User: How can a small binder grip a surface that mixes positive charges, hydrogen-bonding groups and exposed leucines? This site belongs to a MarR family transcriptional regulator from Lactobacillaceae.

Target: MNKDEHLYDELCLSIYNTNRYFHHLYGYVLEKYDLSYLQYMSLLIIYKQNSVKLMDIGAELELSSNTLTPVIEKLVNKSWIIKVQSSQDRRVKVLKMSDQKVTTFERILYEIRIMRDNLIHQSGRPIEEVLRENQALNQVLKKMIQEKKRYEDEL

Starting minibinder: MMSREELLEALLEMLQNAKGRMSAEDFVRSVKRYARENGLRPGRMREDDVEELLAIAFDRGDEDALAMVVDFYFNQ

Expert: The structures and binding outcomes here are all predictions, with no measurements behind them. Initially, the binder's third helix sets acidic side chains against target S36, Q39, S64, T67, K74 and K78, while its fourth lies against target Y16, R20 and H23.

User: Each step substitutes binder residues in the best design so far. Should we expect D59E and M68L to improve it?

Expert: Yes, improvement is expected, and both carry forward. The longer E59 keeps the hydrogen bonds to target S64 and T67 and adds packing against target L63 and S64. L68 rests on target R20 and H23 as methionine does, and binder D71 gains a hydrogen bond to target H24. Either substitution could be responsible.

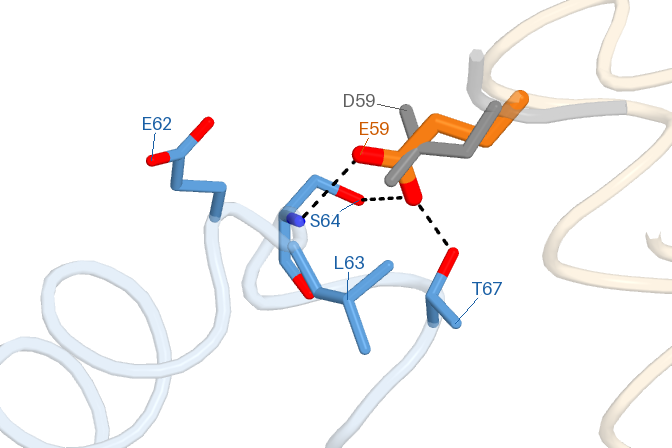
D59E beside target L63, S64 and T67, with the old side chain gray, the new orange and target residues blue. Only one of the repeated predictions is pictured each time, with dashes for its possible hydrogen bonds; the text follows the consensus of the predictions, so the two can differ.

User: What happens to affinity with E59R and L68I?

Expert: Predicted affinity falls sharply, and the binder cannot be placed reliably. Arginine may fit poorly where glutamate accepts hydrogen bonds from target S64 and T67, or isoleucine's branching may disturb the packing on target R20 and H23.

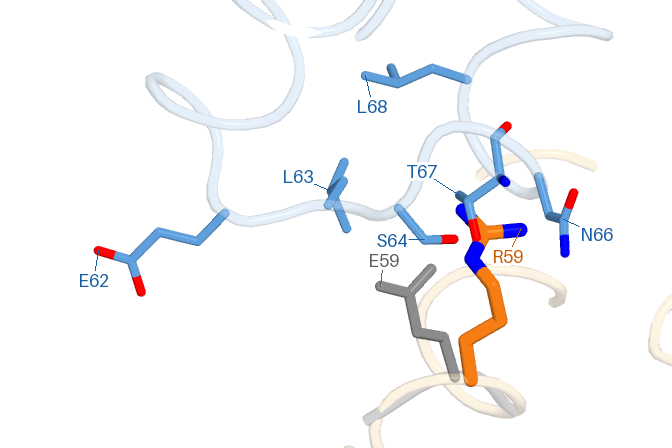
E59R overlaid on the earlier pose, near target S64 and T67.

User: Is R46Q with E51L neutral?

Expert: No, it is predicted to be very detrimental, leaving the binding geometry uncertain. Two salt bridges become impossible, binder R46 to target E31 and binder E51 to target K74, though their individual importance is unclear.

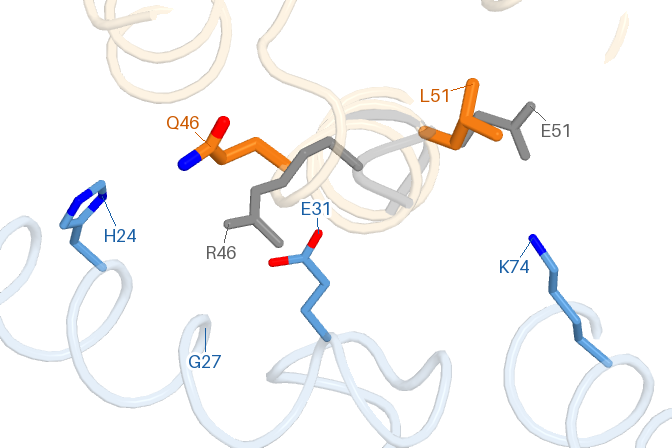
R46Q and E51L near target E31 and K74.

User: Would R4E with D71P be preferred?

Expert: No, the best design so far is predicted to bind far better. R4E might relieve repulsion from target R20, but proline sacrifices D71's salt bridge to that arginine and probably distorts the fourth helix. No dependable complex emerges to check this.

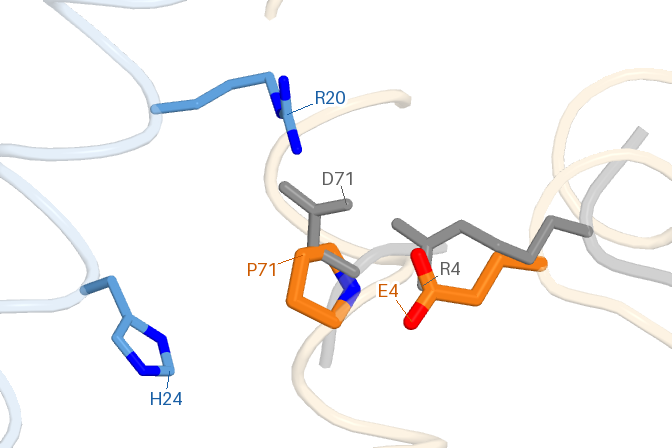
R4E and D71P near target R20 and H24.

User: Should R46Y and E52D help?

Expert: No, expect a steep decline and no settled docking position. Tyrosine cannot keep the salt bridge to target E31, while aspartate shortens a side chain that hydrogen-bonds to target S36 and Q39. This step cannot separate their effects.

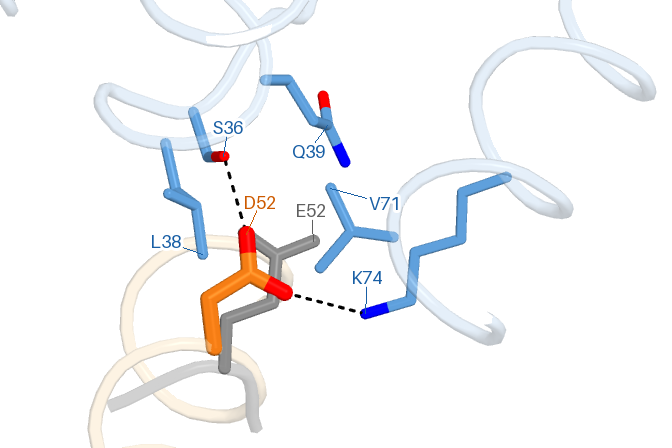
E52D near target S36, L38 and Q39.

User: How does affinity respond to R46P and E59R?

Expert: Computed affinity drops heavily, without a trustworthy structure. Proline removes the charge paired with target E31 and constrains the backbone, while arginine again replaces a hydrogen-bond acceptor facing target S64. Either could hurt.

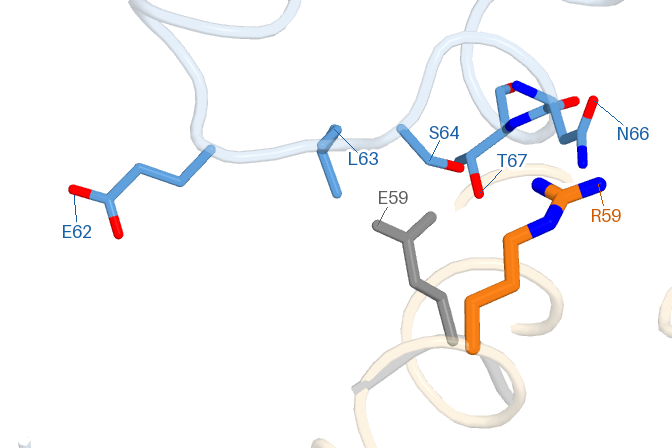
E59R overlaid on the earlier pose, beside target L63, S64 and T67.

User: Are M45S and F72Y neutral together?

Expert: No, they are predicted to be beneficial, and both stay. Serine preserves the loop's contact with target E31, and Y72 grazes target H23, whereas phenylalanine has no steady partner. More polar side chains may suit these polar neighbours, but the contacts explain little.

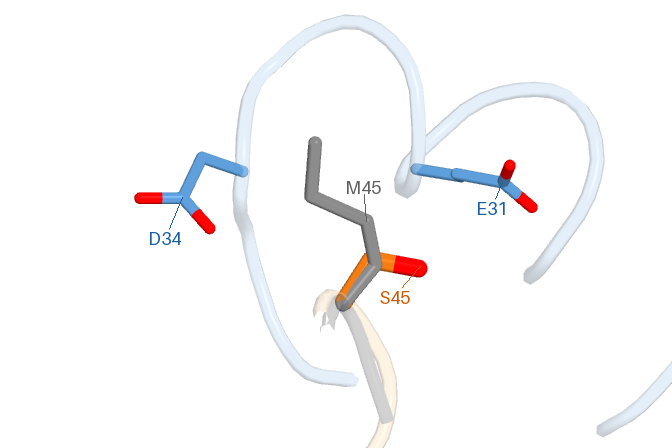
M45S near target E31 and D34.

User: Would E51R with L53W engage the target better?

Expert: No, neither design is clearly favored in the predictions. R51 turns a salt bridge with target K74 into a meeting of like charges, and binder D48 loses packing on that lysine. W53 leans on target H23, which leucine only brushes, perhaps compensating.

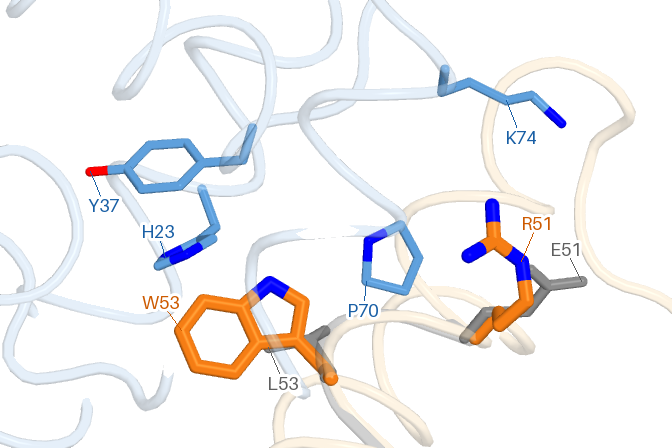
E51R and L53W near target K74 and H23.

User: Should we expect a gain from E52M and D71N?

Expert: No, expect a large loss, with the complex unresolved. Methionine cannot reproduce the hydrogen bonds to target S36 and Q39, and asparagine lacks the charge for target R20. Losing two acids plausibly weakens the polar fit.

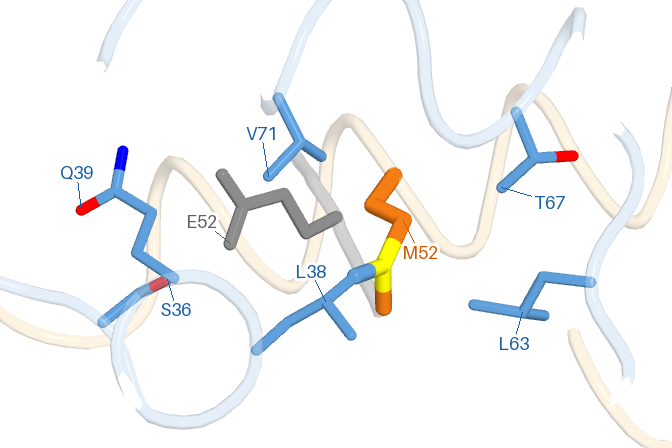
E52M near target S36, L38 and Q39.

User: What do E52Q and E59M do to affinity?

Expert: It is predicted to fall greatly, and the binder's placement is doubtful. Glutamine could still hydrogen-bond to target S36 and Q39, though without a charge, while methionine forfeits the bonds to target S64 and T67. Altering both patches may be too much.

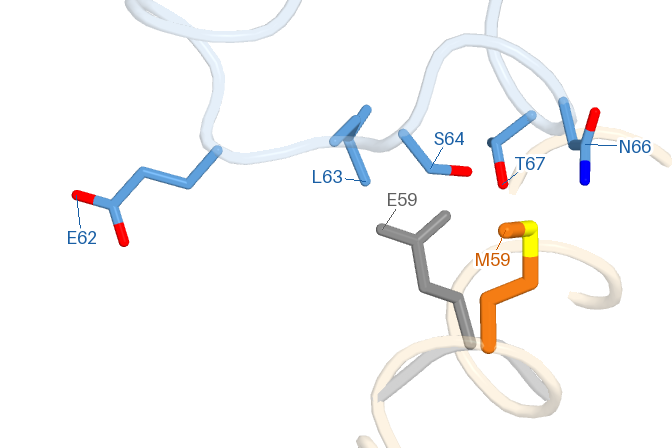
E59M overlaid on the earlier pose, near target S64 and T67.

User: Is D48N with E51D a neutral change?

Expert: No, modelled binding is far worse, with no reliable arrangement. Asparagine gives up D48's salt bridges to target K74 and K78, and the shorter D51 may struggle to reach target K74.

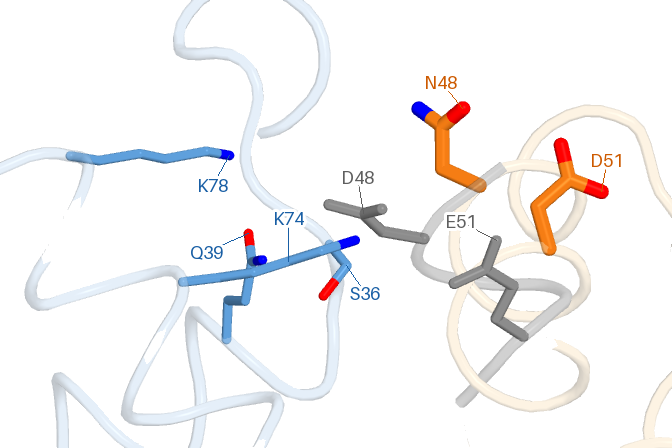
D48N and E51D near target Q39, K74 and K78.

User: Would S45N with A67G be favored?

Expert: No, the best design so far should bind much better, and the variant's orientation is uncertain. Glycine removes the methyl group resting on target Y16 and may loosen the helix; asparagine could also disturb the loop beside target E31.

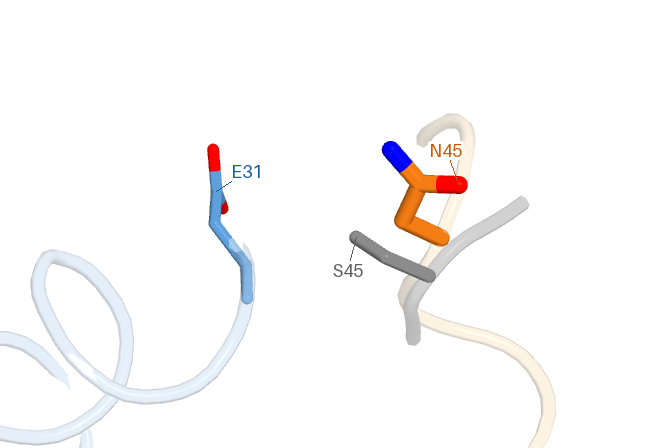
S45N beside target E31.

User: Should E59F and A67Q improve binding?

Expert: No, expect no meaningful change, so neither is kept. F59 trades the hydrogen bonds to target S64 and T67 for packing on target N66. Q67 retains target Y16 and also reaches target R20, so new packing may offset the loss.

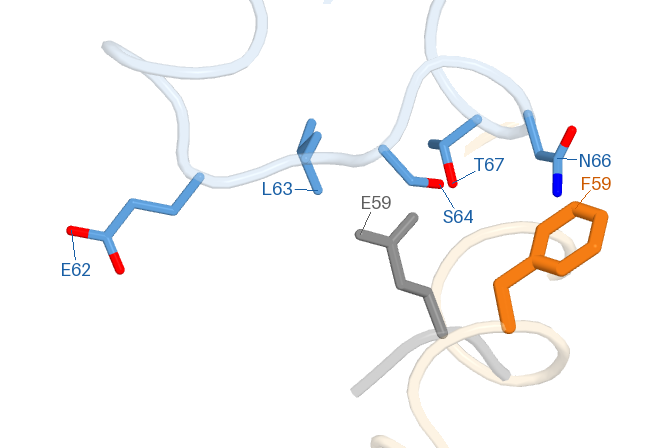
E59F near target S64, N66 and T67.

User: What happens to affinity with E52D alone?

Expert: Predicted affinity rises, and D52 is kept. It still hydrogen-bonds to target S36 and touches target L38, but lets go of target Q39 and V71, so the contacts do not explain the gain. The result points to R46Y in the earlier pairing, although the background differs.

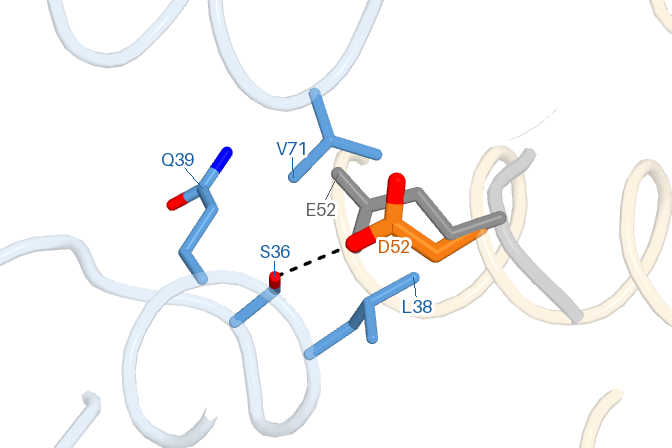
E52D near target S36, L38, Q39 and V71.

User: Is E59T with R60K neutral?

Expert: No, it is predicted to be detrimental. Of E59's partners, the shorter threonine holds only target T67. Lysine bonds to the backbone of target E62 but loses arginine's contacts with target L61 and L63. A new salt bridge from binder D52 to target K74 apparently cannot compensate.

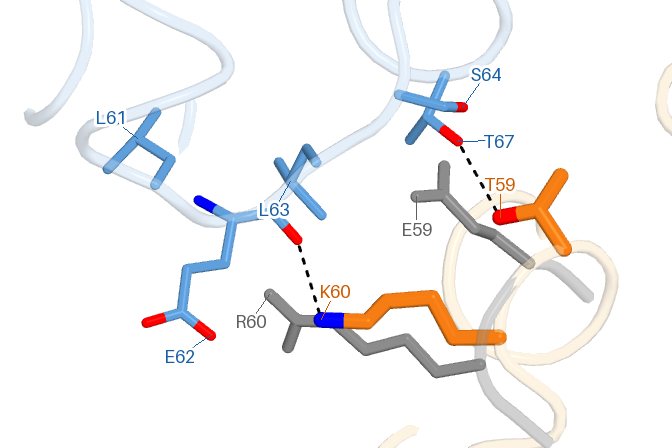
E59T and R60K near target L61, E62, S64 and T67.

User: Would L53E with L54A be preferred?

Expert: Yes, it is predicted to bind better, and both are adopted. Position 53 still only skims target H23, and 54 has no stable contact, so the benefit may be indirect. Binder Y72 and N75 gain hydrogen bonds to target H23 and H24 respectively, while binder D71 releases target H24 and binder R60 leaves target L63.

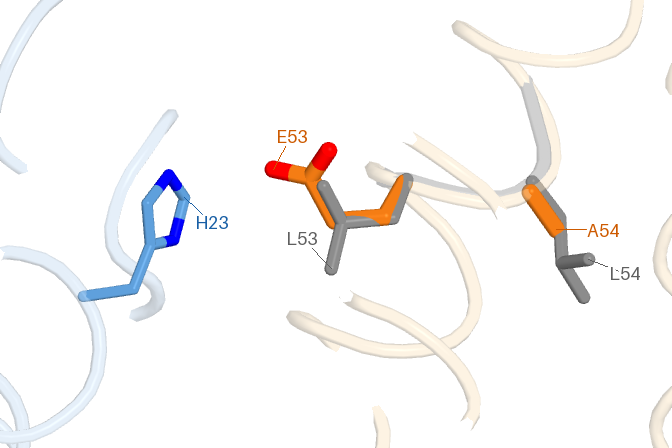
L53E and L54A with target H23.

User: Should we expect improvement from D71Y and Q76I?

Expert: No, expect a decline. Tyrosine exchanges the salt bridge to target R20 for a hydrogen bond and packing with target H24, which binder N75 loses. That looks a poor trade, though Q76I could contribute despite having no steady target contact.

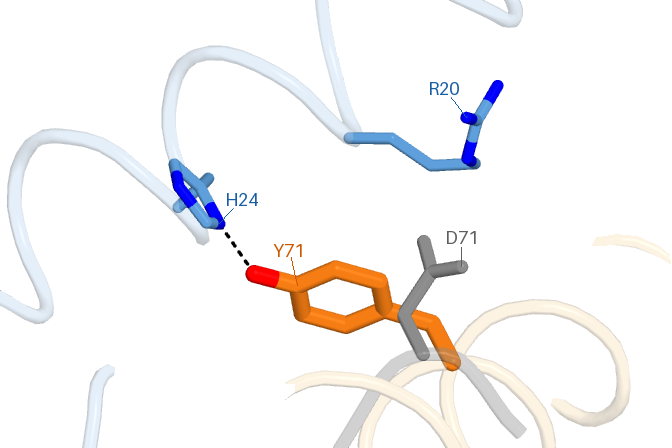
D71Y near target R20 and H24.

User: Where does affinity go with R46K and D49W?

Expert: It is predicted to fall. K46, like arginine, only brushes the target. Tryptophan spreads across target H23, G27, L30 and L35 through Y37, shifting a backbone hydrogen bond from target Y37 to L35. Its bulk may displace neighbours: binder D52 takes over target K74 from binder D48, and binder Y72 loses its hydrogen bond to target H23.

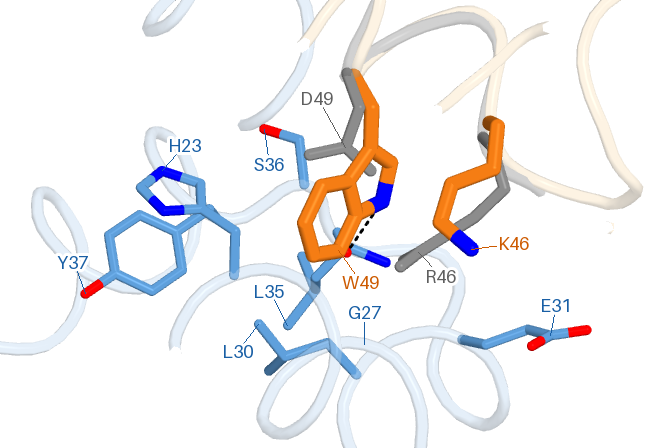
R46K and D49W near target H23, E31, L35 and Y37.

User: Which design is best overall?

Expert: The one combining M45S, E52D, L53E, L54A, D59E, M68L and F72Y. It is predicted to bind far better than the start, with a confidently modelled interface.

Final sequence: MMSREELLEALLEMLQNAKGRMSAEDFVRSVKRYARENGLRPGRSREDDVEDEAAIAFERGDEDALALVVDYYFNQ

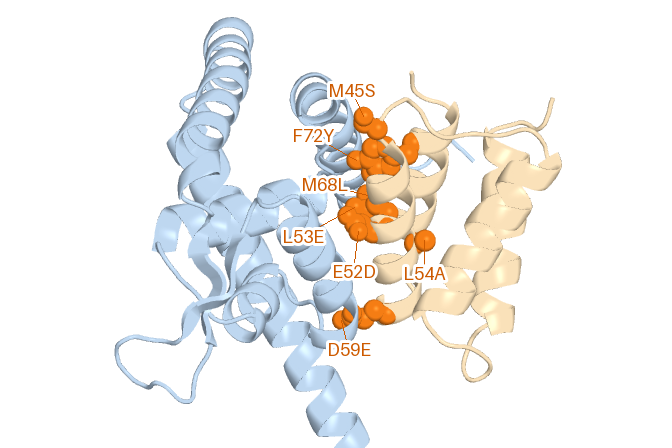
The final complex, with the target pale blue, the binder pale orange and side chains differing from the start as orange spheres.

User: What does this target want from a binder?

Expert: The predictions favor an acidic third helix: D48 and E51 facing the target's lysines, small acids at 49 and 52 by target S36, and E59 reaching target S64 and T67. Alongside them, binder I56 covers target L63 and binder R60 bonds to the target's backbone. Further along, they favor A67 against target Y16, nonpolar L68 and acidic D71 against target R20, and hydrogen-bonding Y72 and N75 at the target's histidines.

They disfavor removing several acids, putting proline or glycine in the contacting helices, arginine at binder position 59, and bulk at 49 or 71. Only E52D is tested alone, so the other preferences rest on paired substitutions and modelled contacts.